Biochemist: The target is ribonucleoside-diphosphate reductase from Micromonosporaceae, possibly just one domain of it: MKIAESAVIRAVPRMRAGYTMEVRLGAETATLTAGALPDGRLGEVALRSGKHGSTLAGLTDAFSTAVTVALGHGAPLGVIAEELRGARFAPSGHTDDHEIATTSSVVDYVARRLTADFPLD

The starting nanobody, numbered sequentially along its chain, is: EVQLVESGGGLVQAGGSLRLSCAASGSISSSRVQRWYRQAPGKQRELVASIRSDGIIFYVDSVKGRFTISRDNAENTLYLQMNSLKPEDTAVYYCWDNEDADGENDYWGQGTQVTVSS

Structure prediction before any mutation:
Amino acid sequence: MKIAESAVIRAVPRMRAGYTMEVRLGAETATLTAGALPDGRLGEVALRSGKHGSTLAGLTDAFSTAVTVALGHGAPLGVIAEELRGARFAPSGHTDDHEIATTSSVVDYVARRLTADFPLD
Amino acid sequence: EVQLVESGGGLVQAGGSLRLSCAASGSISSSRVQRWYRQAPGKQRELVASIRSDGIIFYVDSVKGRFTISRDNAENTLYLQMNSLKPEDTAVYYCWDNEDADGENDYWGQGTQVTVSS
Repeated sequence: MKIAESAVIRAVPRMRAGYTMEVRLGAETATLTAGALPDGRLGEVALRSGKHGSTLAGLTDAFSTAVTVALGHGAPLGVIAEELRGARFAPSGHTDDHEIATTSSVVDYVARRLTADFPLD
Repeated sequence: EVQLVESGGGLVQAGGSLRLSCAASGSISSSRVQRWYRQAPGKQRELVASIRSDGIIFYVDSVKGRFTISRDNAENTLYLQMNSLKPEDTAVYYCWDNEDADGENDYWGQGTQVTVSS
């Protein structure tokens, strides 16, 4: 007797609400994709920076996964962002996001950008 | 400090339309994010629509295609055009504004009642 396979309908939905943006931080660029749940709360984060295969690229991919998993388990955005604000590491400095003109790290930037854009709880 | 005053609510039959306004005054930044929220009786306040200073807009799924957020920067006024209204849209509608995109300070209006009869 074979286990009736639950065919997981594997459409990871394309983000129907949210955005993808590019930002320059110091000498680096970053791409932030932020996906909203149907009720507008943040549900998915994809931060990409650094050259393919680099440490920065690998860490931003891991960061994106961890934050997205935490959101999927109900961690409030405000709690996540509070722990991330103020992180200090390169790349840092001036940004081309006029709403967040300087930042101490790409993680600080993302925490501030997301808390401006999405409800915190 | 920012002060927000909503207007335009009222009683309307299902299928009807209303336009809400939110007049902002005080220390207004061009870098702010503006939103509409609503709260039905016995429910938590929920996001309806959001607009960033650079013009990026998003809506919750329940209002997409029916509601339109917009703003008039010269009048410092945020709008919500609500078409094809349904009884489940009945709520107090609030505008929300942060003083700056950094999210340190946020401000709420006192709300305007929207009631959609069937």

Structural biologist: Every structure and every effect on binding here comes from a model, with nothing measured in an assay.

Biochemist: What does R32D+R52V+D102W do to the nanobody?

Structural biologist: It is predicted to diminish binding severely, leaving no reliable pose. In the starting design, R52 in CDR2 and D102 in CDR3 form salt bridges to D117 and R112 on a target helix, while R32 in CDR1 only grazes the target's E99. Neutral side chains cannot make those bridges, which is the likeliest problem. The starting design remains the running best.

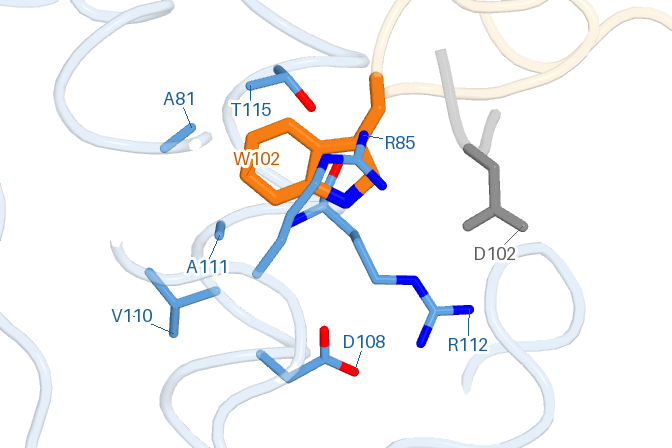
D102W laid onto the earlier pose, with the old side chain gray, the new one orange and target residues, including R85 and R112, blue. In every panel, a dashed line is a polar contact in that particular model; the text counts only contacts that most of the models share.

Biochemist: And V33F+S53K+D54Y+D102I?

Structural biologist: This is predicted to be strongly deleterious, with no dependable placement. The binder's V33 ordinarily rests against target A116, and its S53 hydrogen-bonds to E99 in a target loop. Larger side chains may crowd both spots, and isoleucine removes the charge facing the target's R112.

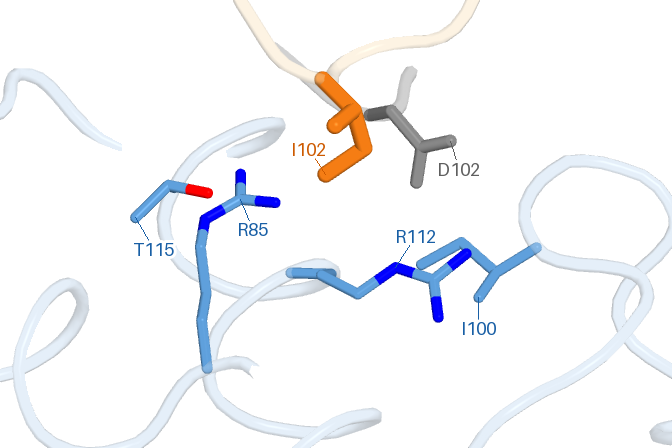
D102I overlaid on the earlier pose, with target R85, I100 and R112.

Biochemist: How about S50N+S53N+D54F, all in CDR2?

Structural biologist: A large loss of binding is predicted, and the model cannot settle on a complex. Of the three original residues, S53 holds the target's E99, while S50 and D54 only brush target D117 and E99. Asparagine can still hydrogen-bond, so the old contacts don't identify a culprit.

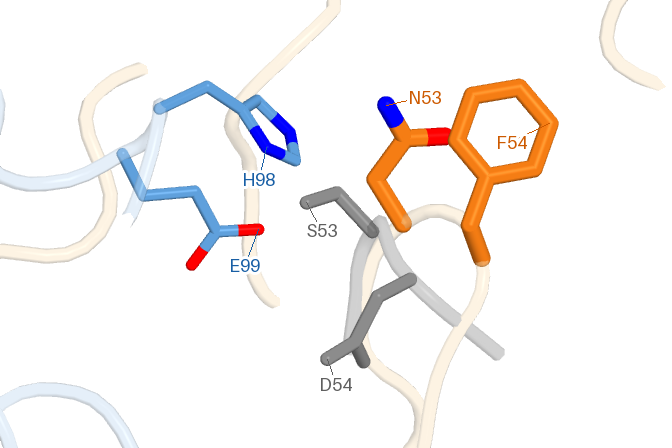
D54F and S53N laid onto the earlier pose, with target H98 and E99.

Biochemist: What happens with S31D+V33N+S53T+D102N?

Structural biologist: The variant is predicted to be highly deleterious, and its pose is uncertain. S31D brings an acid to a position touching the target's acidic E99, and V33N makes the contact with target A116 polar. D102N keeps the shape but drops the charge that pairs with target R112. Any of these could contribute.

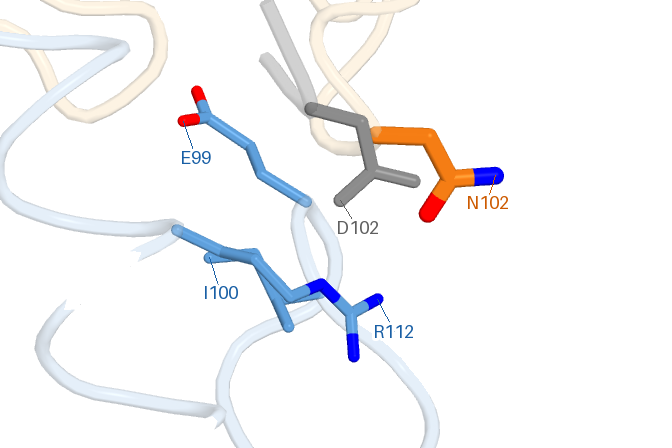
D102N placed on the earlier pose, with target E99, I100 and R112.

Biochemist: Next is S31N+R35V+S50N+D102G.

Structural biologist: That is predicted to diminish binding sharply, with no credible docking. The binder's R35 normally donates hydrogen bonds to the backbone of target A116 and F118, where the helix gives way to a loop. Arginine suits exposed carbonyls at a helix end, and valine cannot replace it. Glycine also removes the bridge to target R112.

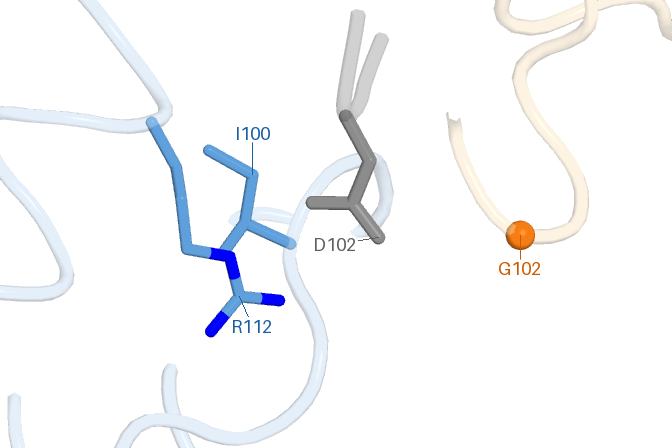
D102G superimposed on the earlier pose, with target I100 and R112.

Biochemist: What about F58I+E104R?

Structural biologist: The pair is predicted to boost binding greatly, and it becomes the running best. In CDR2, isoleucine sits against the target's F118, as phenylalanine did, perhaps with a better fit. In CDR3, E104 had no stable partner, whereas arginine forms a salt bridge with target E82, despite lying near the positive target R85. These two edits arrive together, so neither can take sole credit.

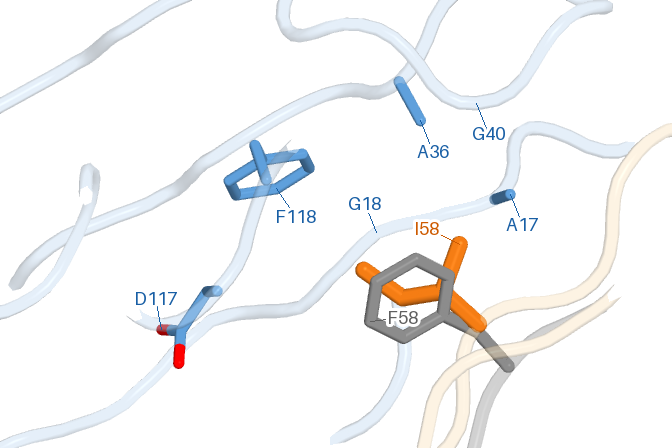
F58I with target A17, A36, G40 and F118.

Biochemist: On that background, what does G103L+R104Q do?

Structural biologist: It is predicted to be neutral, so the running best stays. Position 103 makes no lasting contact with either side chain. Glutamine gives up the bridge to target E82, and the binder's A101 leaves target E99. This suggests the bridge is dispensable, and that the earlier gain may owe more to I58 or to removing the glutamate at 104.

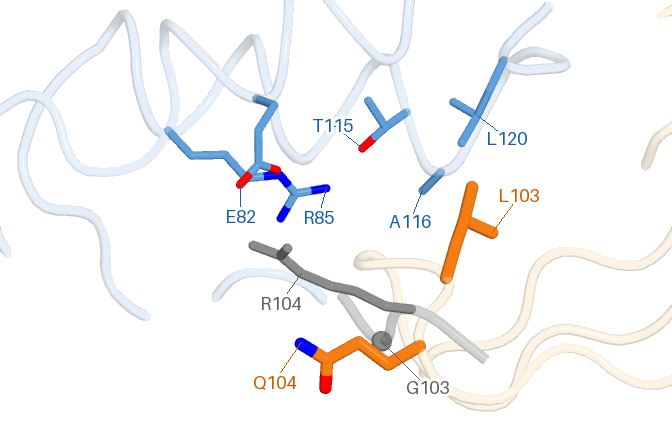
R104Q and G103L with target E82, R85 and T115.

Biochemist: And V33T+I57T+R104K?

Structural biologist: Together they are predicted to be very deleterious. Threonine only skims target A116 and its surroundings, where valine sat snugly. Neither T57 nor K104 holds a contact, and the binder's S31 leaves target E99, though I58 gains target Y19. Since losing the E82 bridge was tolerated before, I suspect the polar group at 33.

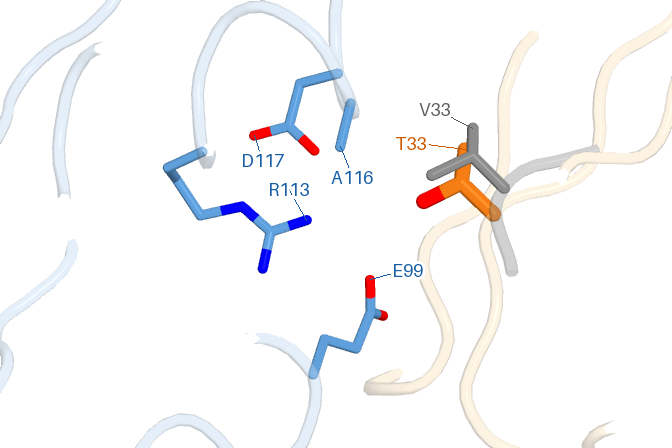
V33T with target E99, R113, A116 and D117.

Biochemist: How does S31R+I56V+D102Q fare?

Structural biologist: It is predicted to diminish binding heavily, and no trustworthy pose emerges. In the running best, D102 bridges both R85 and R112 of the target, which uncharged glutamine cannot do. I56V also shortens the side chain lying against Y19 on a target strand, and S31R adds bulk beside target E99.

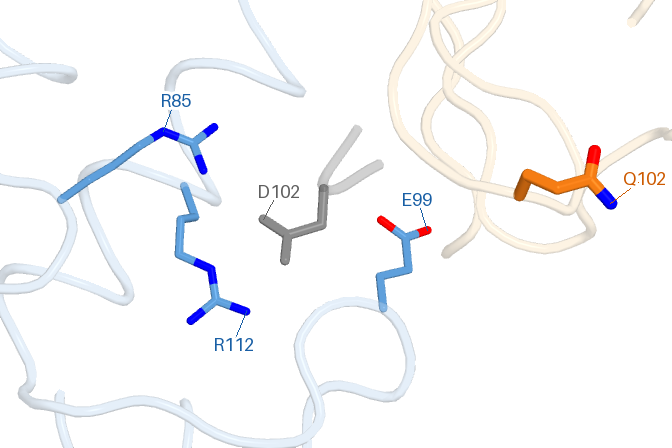
D102Q laid onto the earlier pose, with target R85, E99 and R112.

Biochemist: What is the prediction for R52Y+D54A?

Structural biologist: These edits are predicted to be severely deleterious, leaving the binder without a clear position. Its R52 lies along target R113 and pairs with target D117, while D54 has only a glancing contact. Losing that salt bridge seems the likelier cause, even though tyrosine removes a positive charge close to R113.

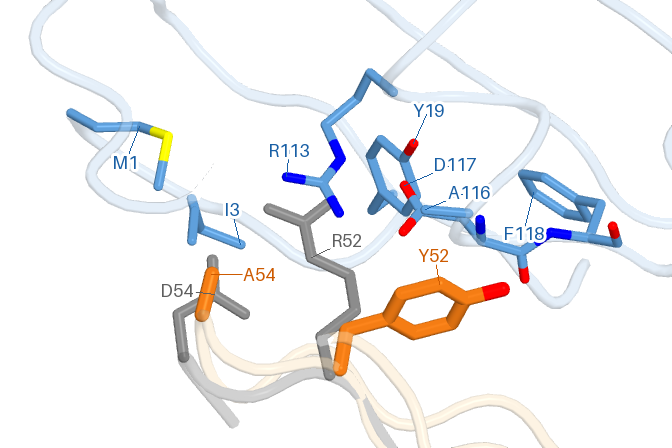
R52Y and D54A overlaid on the earlier pose, with target Y19, R113 and D117.

Biochemist: Then S31D+D54E+D102S?

Structural biologist: This variant is predicted to diminish binding, though it still docks. Serine scarcely reaches the target's R85 and R112, so both bridges go. Around target E99, D31 keeps contact, E54 has no steady hold, S53 loses a hydrogen bond and R32 gains one through its backbone. The missing charge at 102 plausibly contributes.

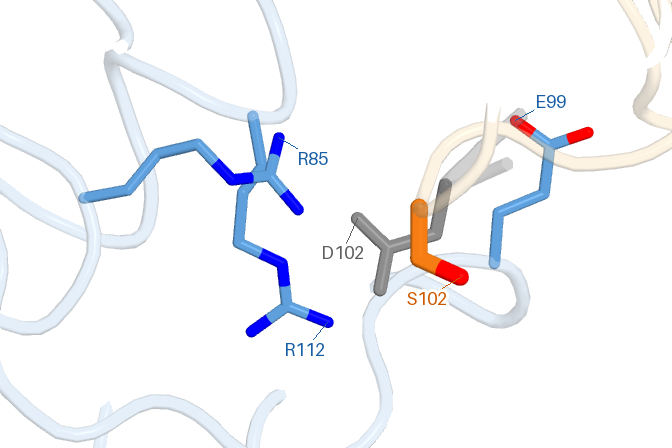
D102S with target R85, E99 and R112.

Biochemist: What comes of V33A+S50M+Y59I+D102E?

Structural biologist: The set is predicted to be strongly deleterious, and the pose shifts. Alanine hardly reaches target A116, and M50 and I59 offer little contact. Glutamate keeps the charge at 102, yet makes only a backbone hydrogen bond to target R85, so length may matter too. The binder's R35 switches from the backbone of target A116 and F118 to that of G40 and D117, and its W96 meets target F118.

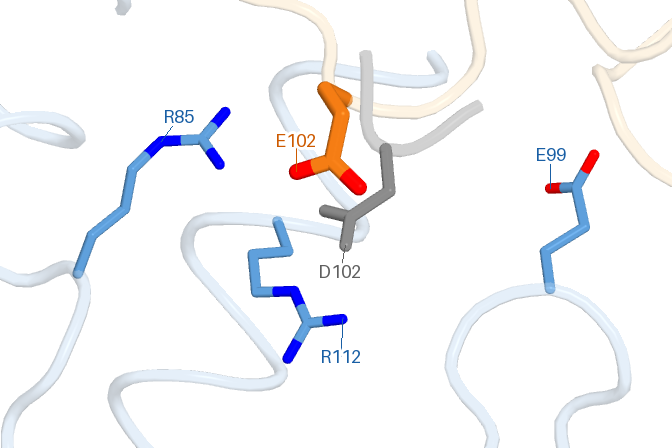
D102E with target R85, E99 and R112.

Biochemist: And S50V+S53Q+D54G+I58V?

Structural biologist: A steep drop in binding is predicted, with no convincing complex. Valine at 58 has less to offer the target's F118, and glutamine may be too long for serine's hydrogen bonds to target E99. Positions 50 and 54 had little contact, but could affect the shape of CDR2.

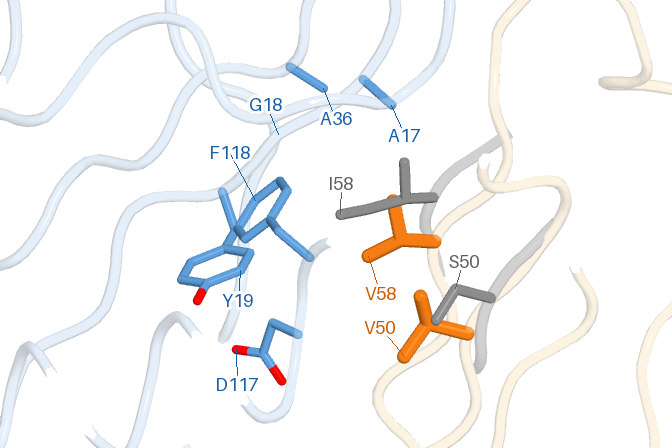
I58V and S50V placed on the earlier pose, with target Y19, D117 and F118.

Biochemist: What about R35K+S53T+D54E+I56V?

Structural biologist: Although each swap is conservative, the combination is predicted to be highly deleterious and gives no reliable pose. Lysine keeps the charge but lacks the broad guanidinium group with which R35 reaches the backbone of both target A116 and F118. The contacts with target E99 and Y19 may suffer as well.

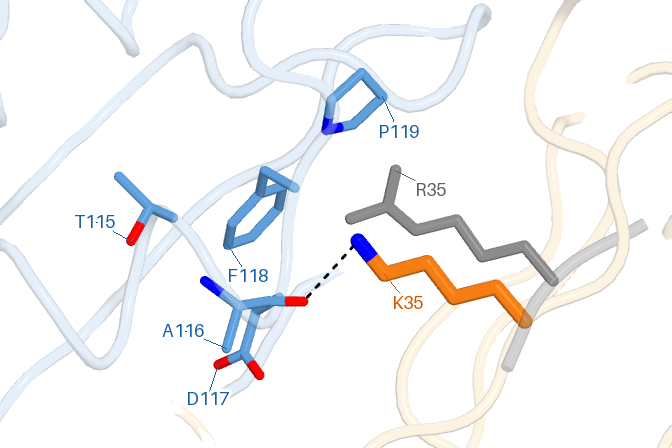
R35K with target A116, D117 and F118.

Biochemist: How does R32N+S53N+Y59M+A101I do?

Structural biologist: It is predicted to be beneficial and takes over as the running best. A101 is replaced by an isoleucine that nestles among target I100, R112, R113 and A116, probably covering more nonpolar surface. N32 lies against target E99 and hydrogen-bonds to target R113, a partner that would tend to repel the old arginine. N53 keeps a hydrogen bond to that E99, so asparagine is tolerated here despite its earlier showing. M59 stays marginal, and S31 loses contact.

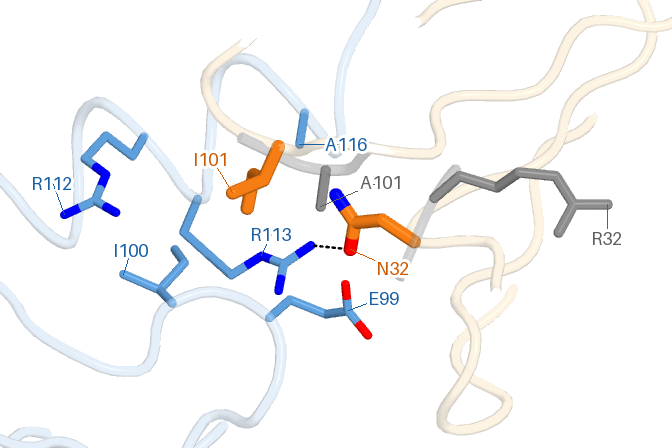
A101I and R32N with target E99, I100, R112, R113 and A116.

Biochemist: From there, what about V33L+R52H+E99L, meaning the binder's own E99?

Structural biologist: This is predicted to diminish binding drastically, and the placement becomes unreliable. The binder's E99 has no steady contact to lose. Histidine is shorter than arginine and mostly uncharged, so it probably cannot keep the bridge to target D117, and leucine may overfill the space beside target A116.

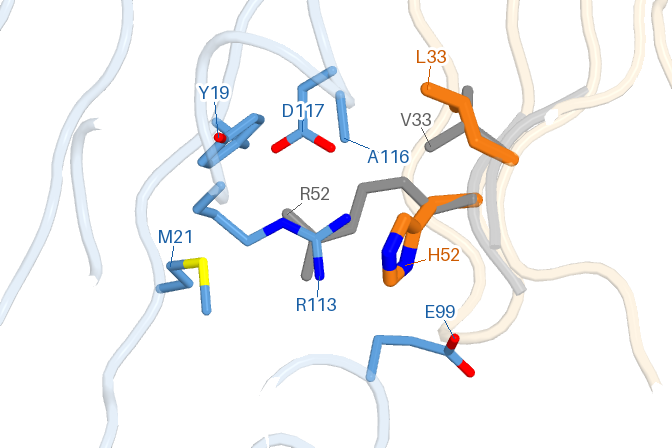
R52H and V33L laid onto the earlier pose, with target R113, A116 and D117.

Biochemist: And I58H+N98M+D102Q?

Structural biologist: That variant is predicted to be very deleterious, with no well-defined pose. Histidine puts a polar ring against the target's F118, and glutamine again removes the charge between target R85 and R112. The binder's N98 only brushed target A116, so its replacement is harder to judge.

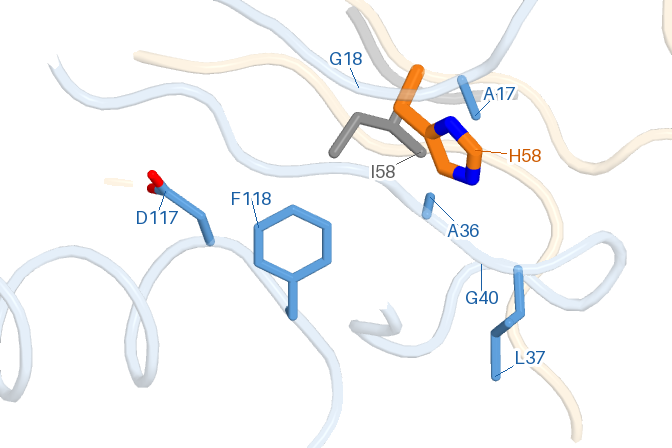
I58H overlaid on the earlier pose, with target A36, G40 and F118.

Biochemist: What does R52Y+I58L+W96Y+I101Y do?

Structural biologist: It is predicted to diminish binding greatly, and the docking is again in doubt. Tyrosine at 52 cannot form the bridge to target D117, and at 101 it may be too large for isoleucine's niche. I58L reshapes the contact with target F118, while W96 had no stable target contact.

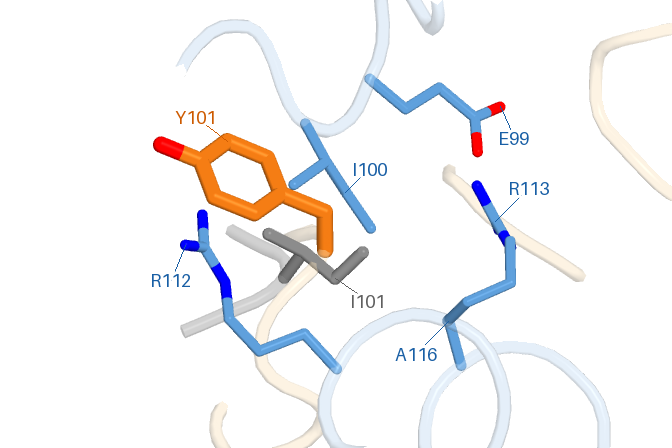
I101Y with target I100, R112, R113 and A116.

Biochemist: How about N98L+G103L+D106T, all in CDR3?

Structural biologist: These edits are predicted to boost binding, and they are carried forward. Leucine at 98 settles against target A116, which asparagine only grazed, and a nonpolar side chain suits that methyl group. L103 and T106 make no lasting contact, so any effect of theirs is probably indirect. Elsewhere, N32 gains a hydrogen bond to target E99 and R104 rests on target R85, while I101 leaves target R113.

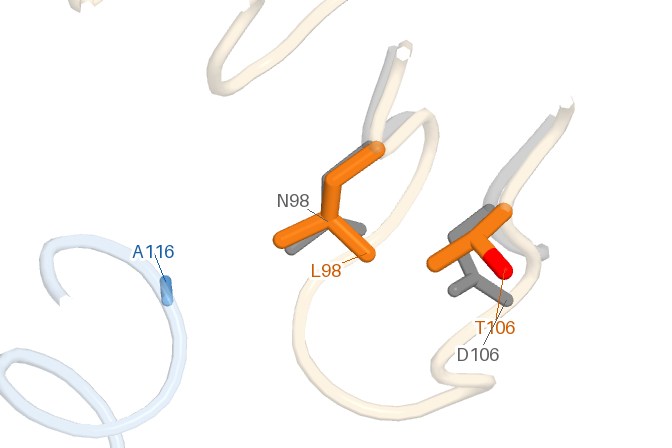
N98L and D106T with target A116.

Biochemist: Which design is the best overall?

Structural biologist: That last variant, which carries R32N+S53N+F58I+Y59M+N98L+A101I+G103L+E104R+D106T. It has a confidently modelled interface and is predicted to bind far better than the start. Its sequence is: EVQLVESGGGLVQAGGSLRLSCAASGSISSSNVQRWYRQAPGKQRELVASIRNDGIIIMVDSVKGRFTISRDNAENTLYLQMNSLKPEDTAVYYCWDLEDIDLRNTYWGQGTQVTVSS

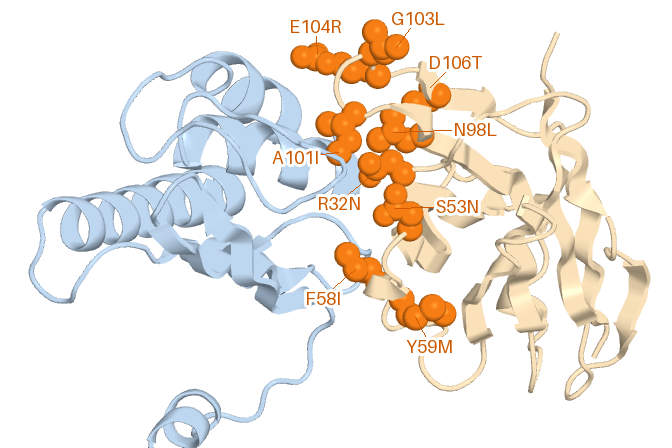
The final complex, with the target pale blue, the binder pale orange and side chains that differ from the start as orange spheres.

Biochemist: So what does this target want from a binder?

Structural biologist: The predictions favor nonpolar side chains of moderate size around the end of the target's helix: the binder's V33, L98 and I101 against A116, with I58 against F118 and I56 against Y19. They favor three charged anchors, namely R35 on the backbone of target A116 and F118, R52 on target D117, and D102 on target R112. Small polar residues, N32 and N53, suit the target's E99. Framework residues L47, V60 and D61, never edited, hold the target's P38 to G40 loop. Arginine at 104 can pair with target E82, though glutamine appears acceptable.

The predictions disfavor replacing any of the three anchors, even with a similar charge, and changing the size or polarity of V33. Polar or smaller residues at 58 and bulky rings at 101 also look risky. Every variant combines edits, so these preferences are inferred from patterns, and none is established for a single position alone.